Researcher: The target is the transcription antitermination protein NusB from Methylococcaceae.

Target sequence: MSLARTLARRAAVQAVYQWQLARDSLPDIERQFVEELQLAKSLYRRHAEGFELSPPEREQLEELLEKFGRSQGTDEVEEEDVTLEQRASQCQVPDVQVGYFKELLHGVANNLALLDAALAKYLDRPIDEVDPVERAILRIGCYEFMRRPETPYRVILNEAINLAKEFGAAQSYRYVNGILDRVAHECRAVEMAARRRG

Starting minibinder sequence: MRRDDDAAVAAALRGLLRLLFAAFMEAREEYIKEKDKLEENGDDNDDEIRALDRRFRRRERAFFATKSAVRRLLRRFER

This is the structural model for those sequences.
Amino acid sequence: MSLARTLARRAAVQAVYQWQLARDSLPDIERQFVEELQLAKSLYRRHAEGFELSPPEREQLEELLEKFGRSQGTDEVEEEDVTLEQRASQCQVPDVQVGYFKELLHGVANNLALLDAALAKYLDRPIDEVDPVERAILRIGCYEFMRRPETPYRVILNEAINLAKEFGAAQSYRYVNGILDRVAHECRAVEMAARRRG
Amino acid sequence: MRRDDDAAVAAALRGLLRLLFAAFMEAREEYIKEKDKLEENGDDNDDEIRALDRRFRRRERAFFATKSAVRRLLRRFER
């Protein structure tokens, strides 16, 4: 149902990962991602309307669809001889909710001390010693627990687990789940108590 | 004429970004595989995991620094 927000989270993990490691400013990272999304939409639209893309434009569109769209299963189906149009349909058009992407990126950066303090209660090491992919996912999930009460905690947790499976090591999703589940019990205690009673 | 040259340079820079990204992703997958092996063997490998992490973090930073420089150059040729 909320695919546009799922794709926004996916873009946000990549942007936060870059922000944590690169010396790029937050506005520059945001601009980079927004420009790439706009380009993907423009190229996809021209292709869908029957305009022929040049070979470089086709390669660019394929890269952007992989970056911002959800890949099909990791190794389930061979997609040989699949057209760009078929690939776009199967890989989901990059319908990233840009507003939510921006909120997550800025929300993490502007609340870093608060998020890290909440996470630190359940970490066995300093946050800067946590893997940068896991770190980005933890920070985004923690932000959503604290600032998006209308999003059910199970949705936030499942989305974080899926991101850890896509971008992290084999055990990353268990680590992320363990930490964020405990953060949820603190930030969402009323919501979680209601479920136990029901 | 100048636009044709700019387009060719922009295409070459996009190609370079693609190659840099592919190489980085391959290195990252090797890092993840090695880390998975060390974690599978239990907690006695913490120092080795930290050393592995430090080596990969240097490569990570170099990649993002290079990517940023190439993208700044690319913007000069996309208009």
């Amino acid at each position: 149902m909320s695919l546009a927000r799922t794709l926004a989270r996916r873009a946000a993990v990549q942007a936060v990962y870059q922000w944590q490691l690169a010396r790029d400013s937050l506005p520059d990272i945001e601009r980079q991602f927004v420009e790439e999304l706009q380009l993907a939409k423009s190229l996809y639209r021209r292709h869908a309307e029957g305009f022929e893309l040049s070979p470089p434009e086709r390669e660019q569109l394929e890269e952007l669809l992989e970056k911002f769209g959800r890949s099909q299963g990791t190794d389930e189906v061979e997609e040989e001889d699949v057209t760009l149009e078929q690939r776009a349909s199967q890989c989901q058009v990059p319908d990233v909710q840009v507003g939510y992407f921006k909120e997550l990126l800025h929300g993490v950066a502007n609340n870093l001390a608060l998020l890290d303090a909440a996470l630190a209660k359940y970490l066995d090491r300093p946050i800067d010693e946590v893997d940068p992919v896991e770190r980005a996912i933890l920070r985004i999930g923690c932000y959503e627990f604290m600032r998006r009460p209308e999003t059910p905690y199970r949705v936030i947790l499942n989305e974080a687990i899926n991101l850890a499976k896509e971008f992290g090591a084999a055990q990353s999703y268990r680590y992320v789940n363990g930490i964020l589940d405990r953060v949820a019990h603190e930030c969402r205690a009323v919501e979680m108590a209601a479920r136990r009673r029901g | 004429m100048r636009r044709d040259d700019d387009a060719a340079v922009a295409a070459a820079l996009r190609g370079l970004l693609r190659l840099l990204f592919a190489a980085f992703m391959e290195a990252r997958e090797e890092y993840i595989k090695e880390k998975d092996k060390l974690e599978e063997n239990g907690d006695d490998n913490d120092d080795e995991i930290r050393a592995l992490d430090r080596r990969f973090r240097r490569r990570e930073r170099a990649f993002f620094a290079t990517k940023s420089a190439v993208r700044r150059l690319l913007r000069r040729f996309e208009r």

Modeller: Every structure and outcome here is predicted, and none comes from measurement.

Researcher: What does the binder swap F64M do to binding?

Modeller: It is predicted to impair binding severely. In the binder's second helix, F64 rests against target Y17, Q18, L21 and A22, whereas the methionine variant has no reliable bound position. This largely nonpolar patch probably suits a flat, rigid ring better than a flexible chain.

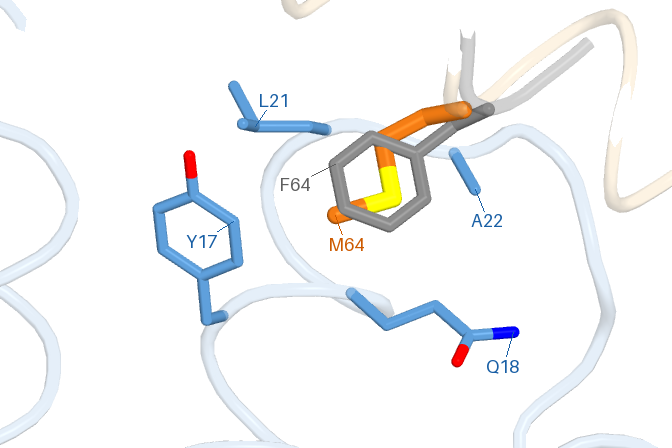
F64M beside target Y17, Q18, L21 and A22, with the old side chain gray, the new one orange and target residues blue. Here and below, any dashes link polar atoms that lie close in one sampled model; only those that persist from model to model count as bonds in the text.

Researcher: Is binding up, down or flat after K35R+R54K+R75A?

Modeller: Down, by prediction. Binder K35, in the first helix, grazes target D131. In the second, R54 has no lasting contact and R75 lies near the similarly charged target R31. Alanine should ease that repulsion, yet the variant's placement is uncertain, and no single swap can be blamed.

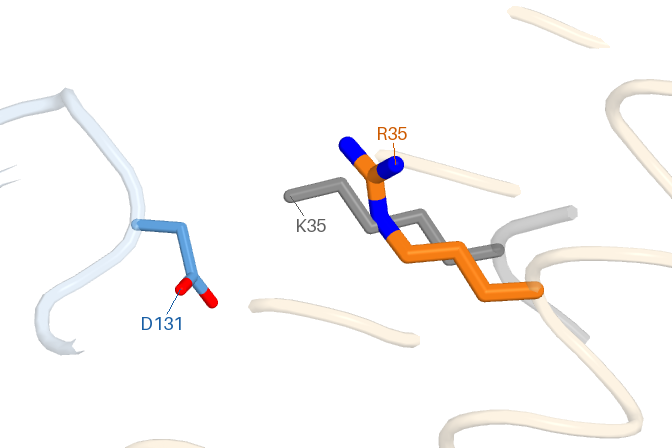
K35R beside target D131.

Researcher: Is R14L likely to make the binder stickier?

Modeller: No, it is expected to be far less sticky. R14, in the binder's first helix, has no regular partner on the target, so contacts do not explain why the leucine variant lacks a convincing fit.

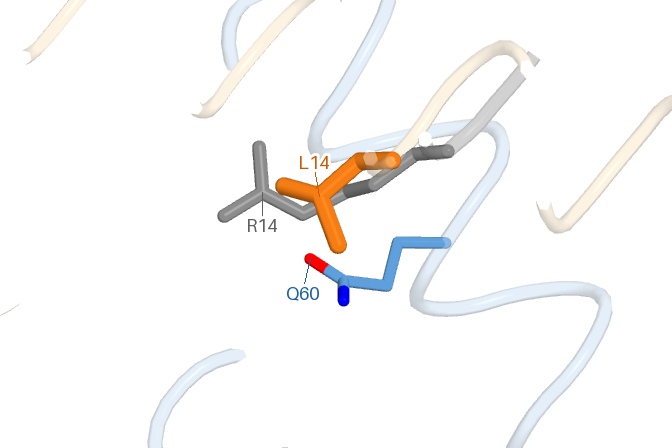
R14L with target Q60.

Researcher: How would F21E+A65K+R71H change the interaction?

Modeller: It would greatly weaken the modelled interaction. Binder F21 in the first helix and A65 in the second have no consistent contacts, while R71 only brushes target Q32. The variant settles into no clear arrangement, and those sparse contacts do not reveal why.

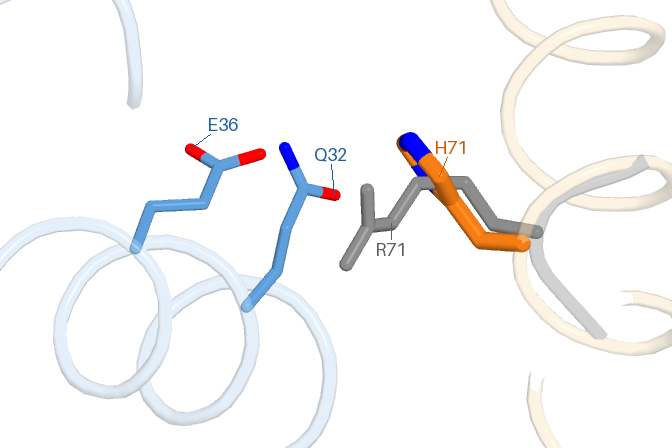
R71H overlaid on the parent sequence's pose, with target Q32 and E36.

Researcher: Explain what R14M+R28E+F56V does to binding.

Modeller: It sharply impairs predicted binding. Binder R28, in the first helix, hydrogen-bonds to the backbone of target F167, while R14 has no stable partner and F56 skims target Y17. The variant cannot be placed reliably. Glutamate cannot donate arginine's hydrogen bond, a plausible cause, although the other swaps may contribute.

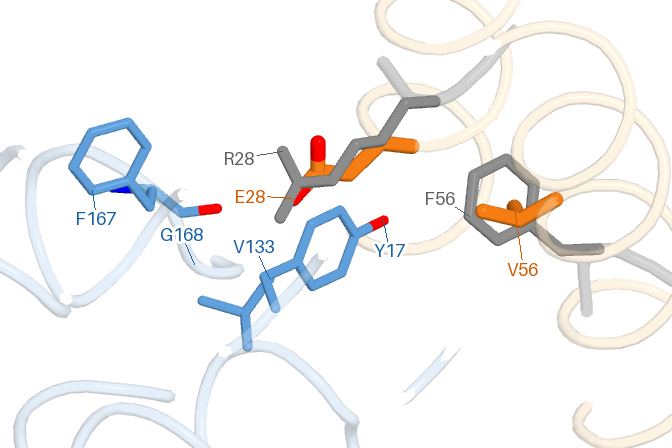
R28E and F56V overlaid on the parent sequence's pose, with target Y17, V133, F167 and G168.

Researcher: Up, down or flat after D36Y+E39Q?

Modeller: Computed binding is far down. In the binder's first helix, D36 sits against target A170 and hydrogen-bonds to its backbone, and E39 just reaches target Q171. No dependable complex emerges for the variant. Tyrosine may be too bulky so near the backbone, but its effect is not isolated.

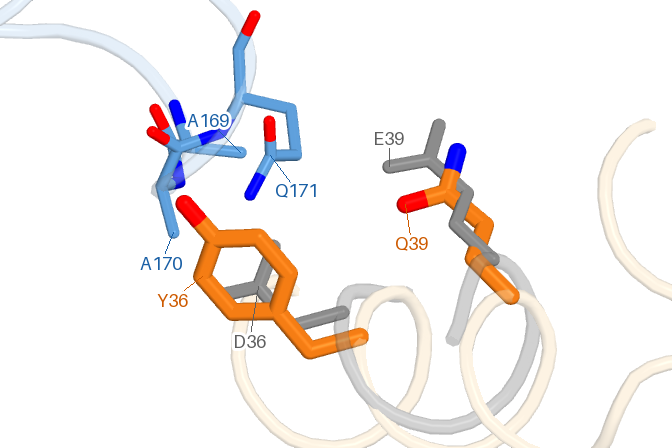
D36Y and E39Q overlaid on the parent sequence's pose, with target A169, A170 and Q171.

Researcher: Would V9D+R75F make the binder stickier?

Modeller: No, the prediction is much less sticky. Binder V9 has no persistent target contact, and R75 neighbours target R31. The variant's docking is unresolved. Both variants that remove R75 fare worse, so that like-charge pairing may be less harmful than it looks, though each carries other swaps.

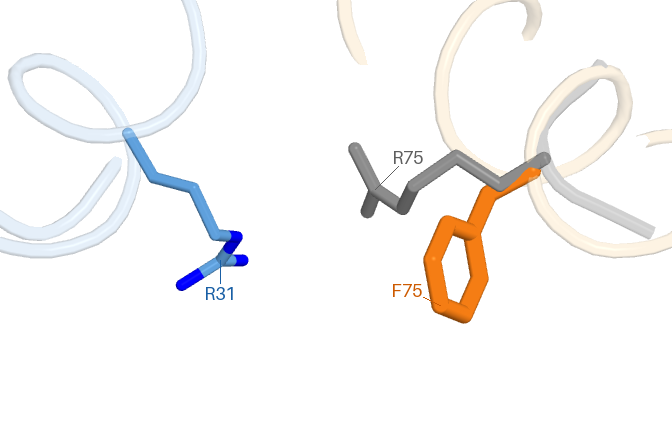
R75F overlaid on the parent sequence's pose, with target R31.

Researcher: How would I32T+E39K+F64Y affect the interaction?

Modeller: It is predicted to weaken it greatly. Binder I32 leans on target A169, E39 grazes target Q171, and F64 covers the target patch around Y17 and L21. The variant has no trustworthy placement. Threonine and tyrosine both bring hydroxyls to mostly nonpolar contacts, which may be costly, but the charge reversal at 39 could also matter.

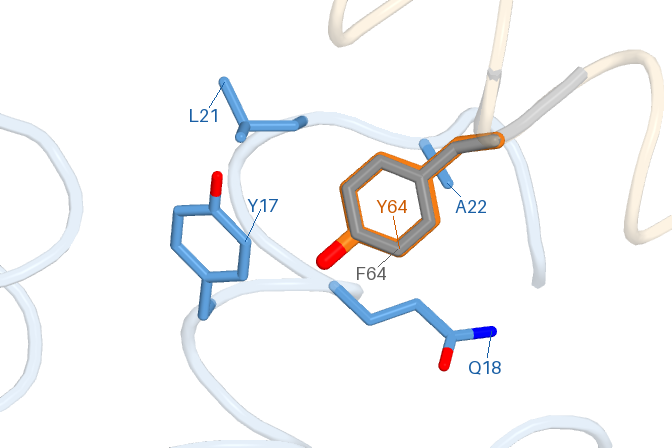
F64Y overlaid on the parent sequence's pose, with target Y17, Q18, L21 and A22.

Researcher: What does R57L do to binding?

Modeller: It badly impairs modelled binding. R57, in the binder's second helix, forms a salt bridge with target D131 and lies against target P132. With leucine, no clear binding mode remains. Leucine is shorter and uncharged, so losing the salt bridge is the likely cause.

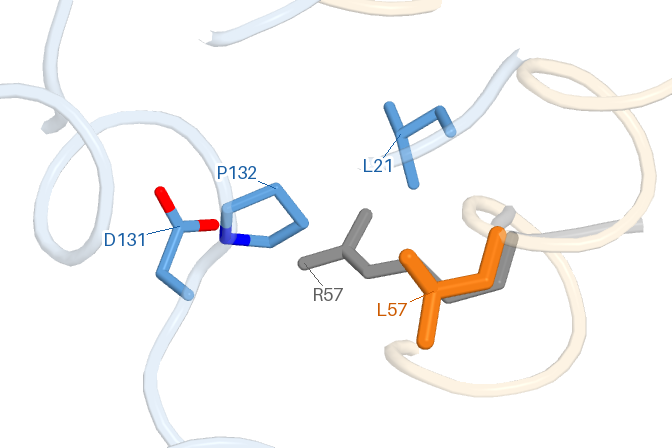
R57L overlaid on the parent sequence's pose, with target L21, D131 and P132.

Researcher: Does binding go up, go down or stay flat with E39P?

Modeller: Steeply down, in the prediction. Binder E39 has only a glancing contact with target Q171, yet the variant has no well-defined fit. Proline lacks the backbone hydrogen that helps hold a helix together, so it may distort the first helix near binder D36.

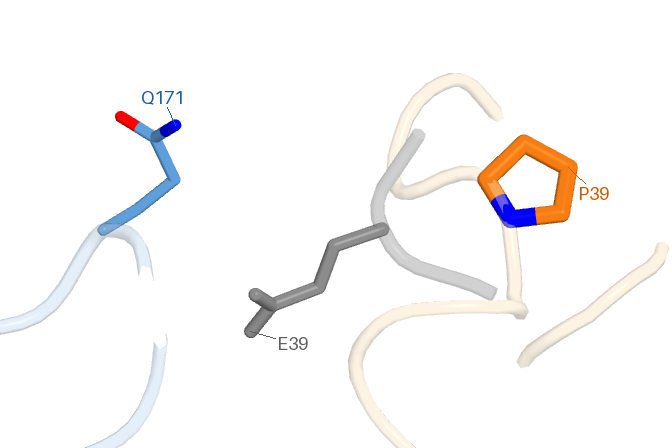
E39P beside target Q171.

Researcher: Is R18Q+F64I likely to make it stickier?

Modeller: No, it is computed to be far less sticky. R18, in the binder's first helix, forms salt bridges with target E59 and E63, which neutral glutamine cannot do. Branched isoleucine probably fits the target's Y17 and L21 patch less well than F64 does. The variant's position is uncertain, and either swap could be responsible.

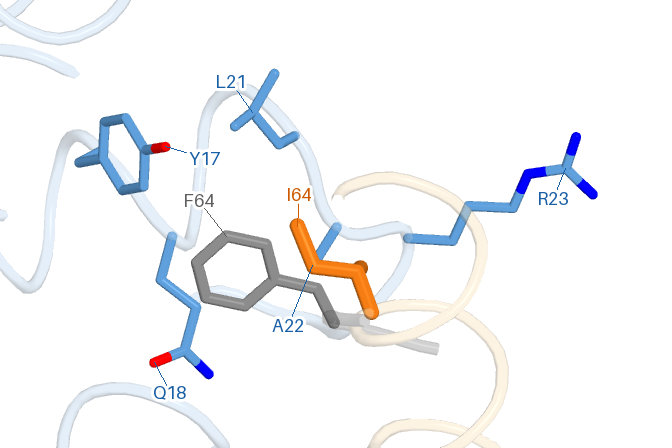
F64I beside target Y17, Q18, L21, A22 and R23.

Researcher: How would R14N+R28K change the interaction?

Modeller: It would weaken the predicted interaction a great deal. Binder R28 bonds to the backbone of target F167, whereas the variant yields no credible complex. Lysine keeps the charge but may lack the necessary reach or geometry. However, every variant altering binder R14 also fares far worse, despite its lack of steady contacts, so lysine cannot take sole blame.

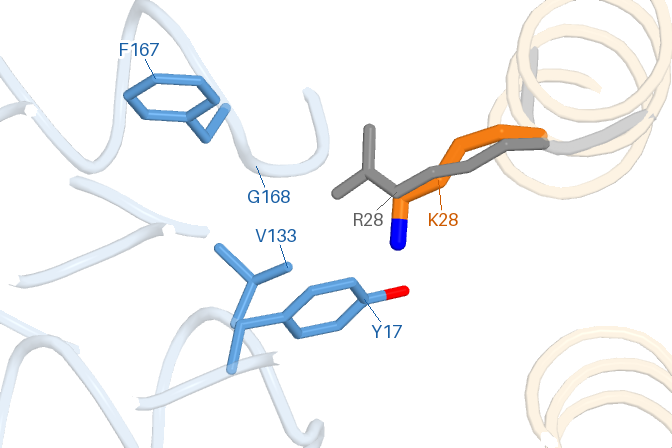
R28K overlaid on the parent sequence's pose, with target Y17, V133, F167 and G168.

Researcher: Explain what D43E+R71H does to binding.

Modeller: It enhances predicted binding, and this variant replaces the starting design as the parent sequence. Where binder R71 only brushes target Q32, H71 nestles against it, and binder K67 gains a hydrogen bond to that same glutamine. Binder loop position 43 has no regular contact before or after. The compact ring may suit Q32 better, but the two swaps are not separated, and R71H also appears in the much poorer F21E+A65K+R71H.

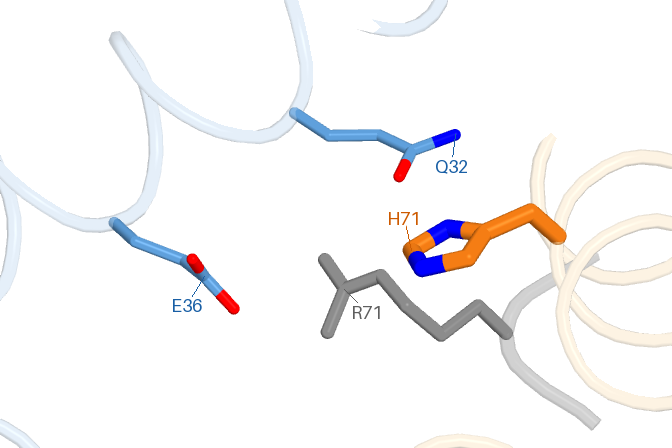
R71H beside target Q32 and E36.

Researcher: Up, down or flat after D36N?

Modeller: Modelled binding is up, and the swap joins the parent sequence. Like aspartate, binder N36 touches target A170 and hydrogen-bonds to its backbone, so the contacts alone do not explain the gain. A neutral amide of similar size may be easier to shield from water, and it can both donate and accept hydrogen bonds.

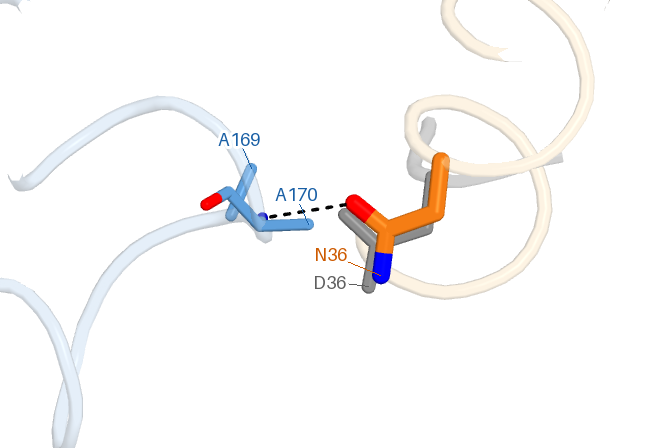
D36N beside target A169 and A170.

Researcher: Is F21E+I32L+A65K likely to make the binder stickier?

Modeller: Yes, it is predicted to be stickier, and the parent sequence takes all three swaps. Unlike F21, binder E21 engages the target, forming a salt bridge with target K67, although it also approaches the negative target E36. Binder L32 keeps isoleucine's contact with target A169, and position 65 still has no steady partner. Elsewhere, binder K67 loses its hydrogen bond to target Q32 and lies against target Q18, near the like charge of target K67. Binder E78 gains a salt bridge with target R31.

No one swap earns the credit. F21E+A65K+R71H fares far worse in the starting design, yet all three are now present alongside I32L, D36N and D43E, which suggests that their effect depends on the surrounding sequence.

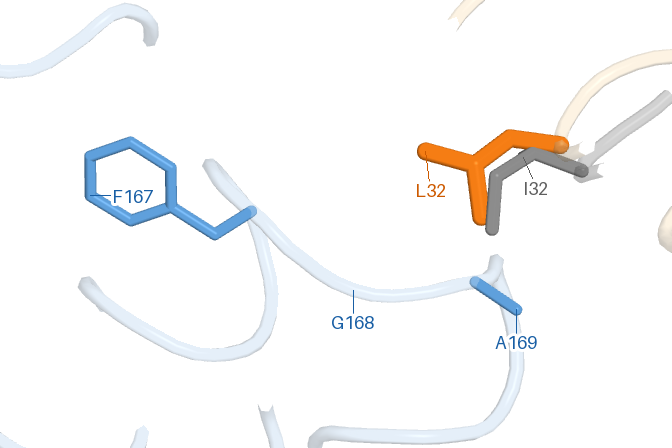
I32L beside target F167, G168 and A169.

Researcher: Which design is best overall?

Modeller: The one carrying F21E+I32L+D36N+D43E+A65K+R71H, which is predicted to bind far better than the start and has a confidently modelled interface.

Final sequence: MRRDDDAAVAAALRGLLRLLEAAFMEAREEYLKEKNKLEENGEDNDDEIRALDRRFRRRERAFFKTKSAVHRLLRRFER

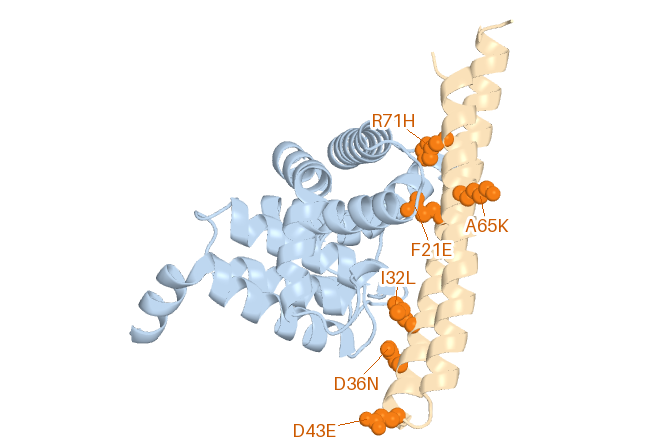
The whole final complex, with the target pale blue, the binder pale orange and side chains that differ from the start as orange spheres.

Researcher: What does this target want from a binder?

Modeller: On the binder's second helix, the predictions favor phenylalanine at 64 for the target's Y17, Q18, L21 and A22 patch, and arginine at 57 for target D131 and P132. Single swaps support both. Around them, binder E60, K67, S68 and H71 hydrogen-bond to target Y17, Q18, D24 and Q32 respectively, though none is tested alone.

On the first helix, they favor a small neutral amide at 36 against target A170. With less direct support, they also favor leucine at 32 against target A169, arginine at 28 for the backbone of target F167, and complementary charges: binder R18 with target E63, binder E21 with target K67 and, in the tail, binder E78 with target R31.

The predictions disfavor methionine at 64, leucine at 57, proline at 39 and leucine at 14, even though that last position has no steady contact. Tyrosine or isoleucine at 64, a bulky residue at 36 and replacements for R28 are also suspect, but they appear only alongside other swaps, and a swap from a poor combination can still belong in a better design.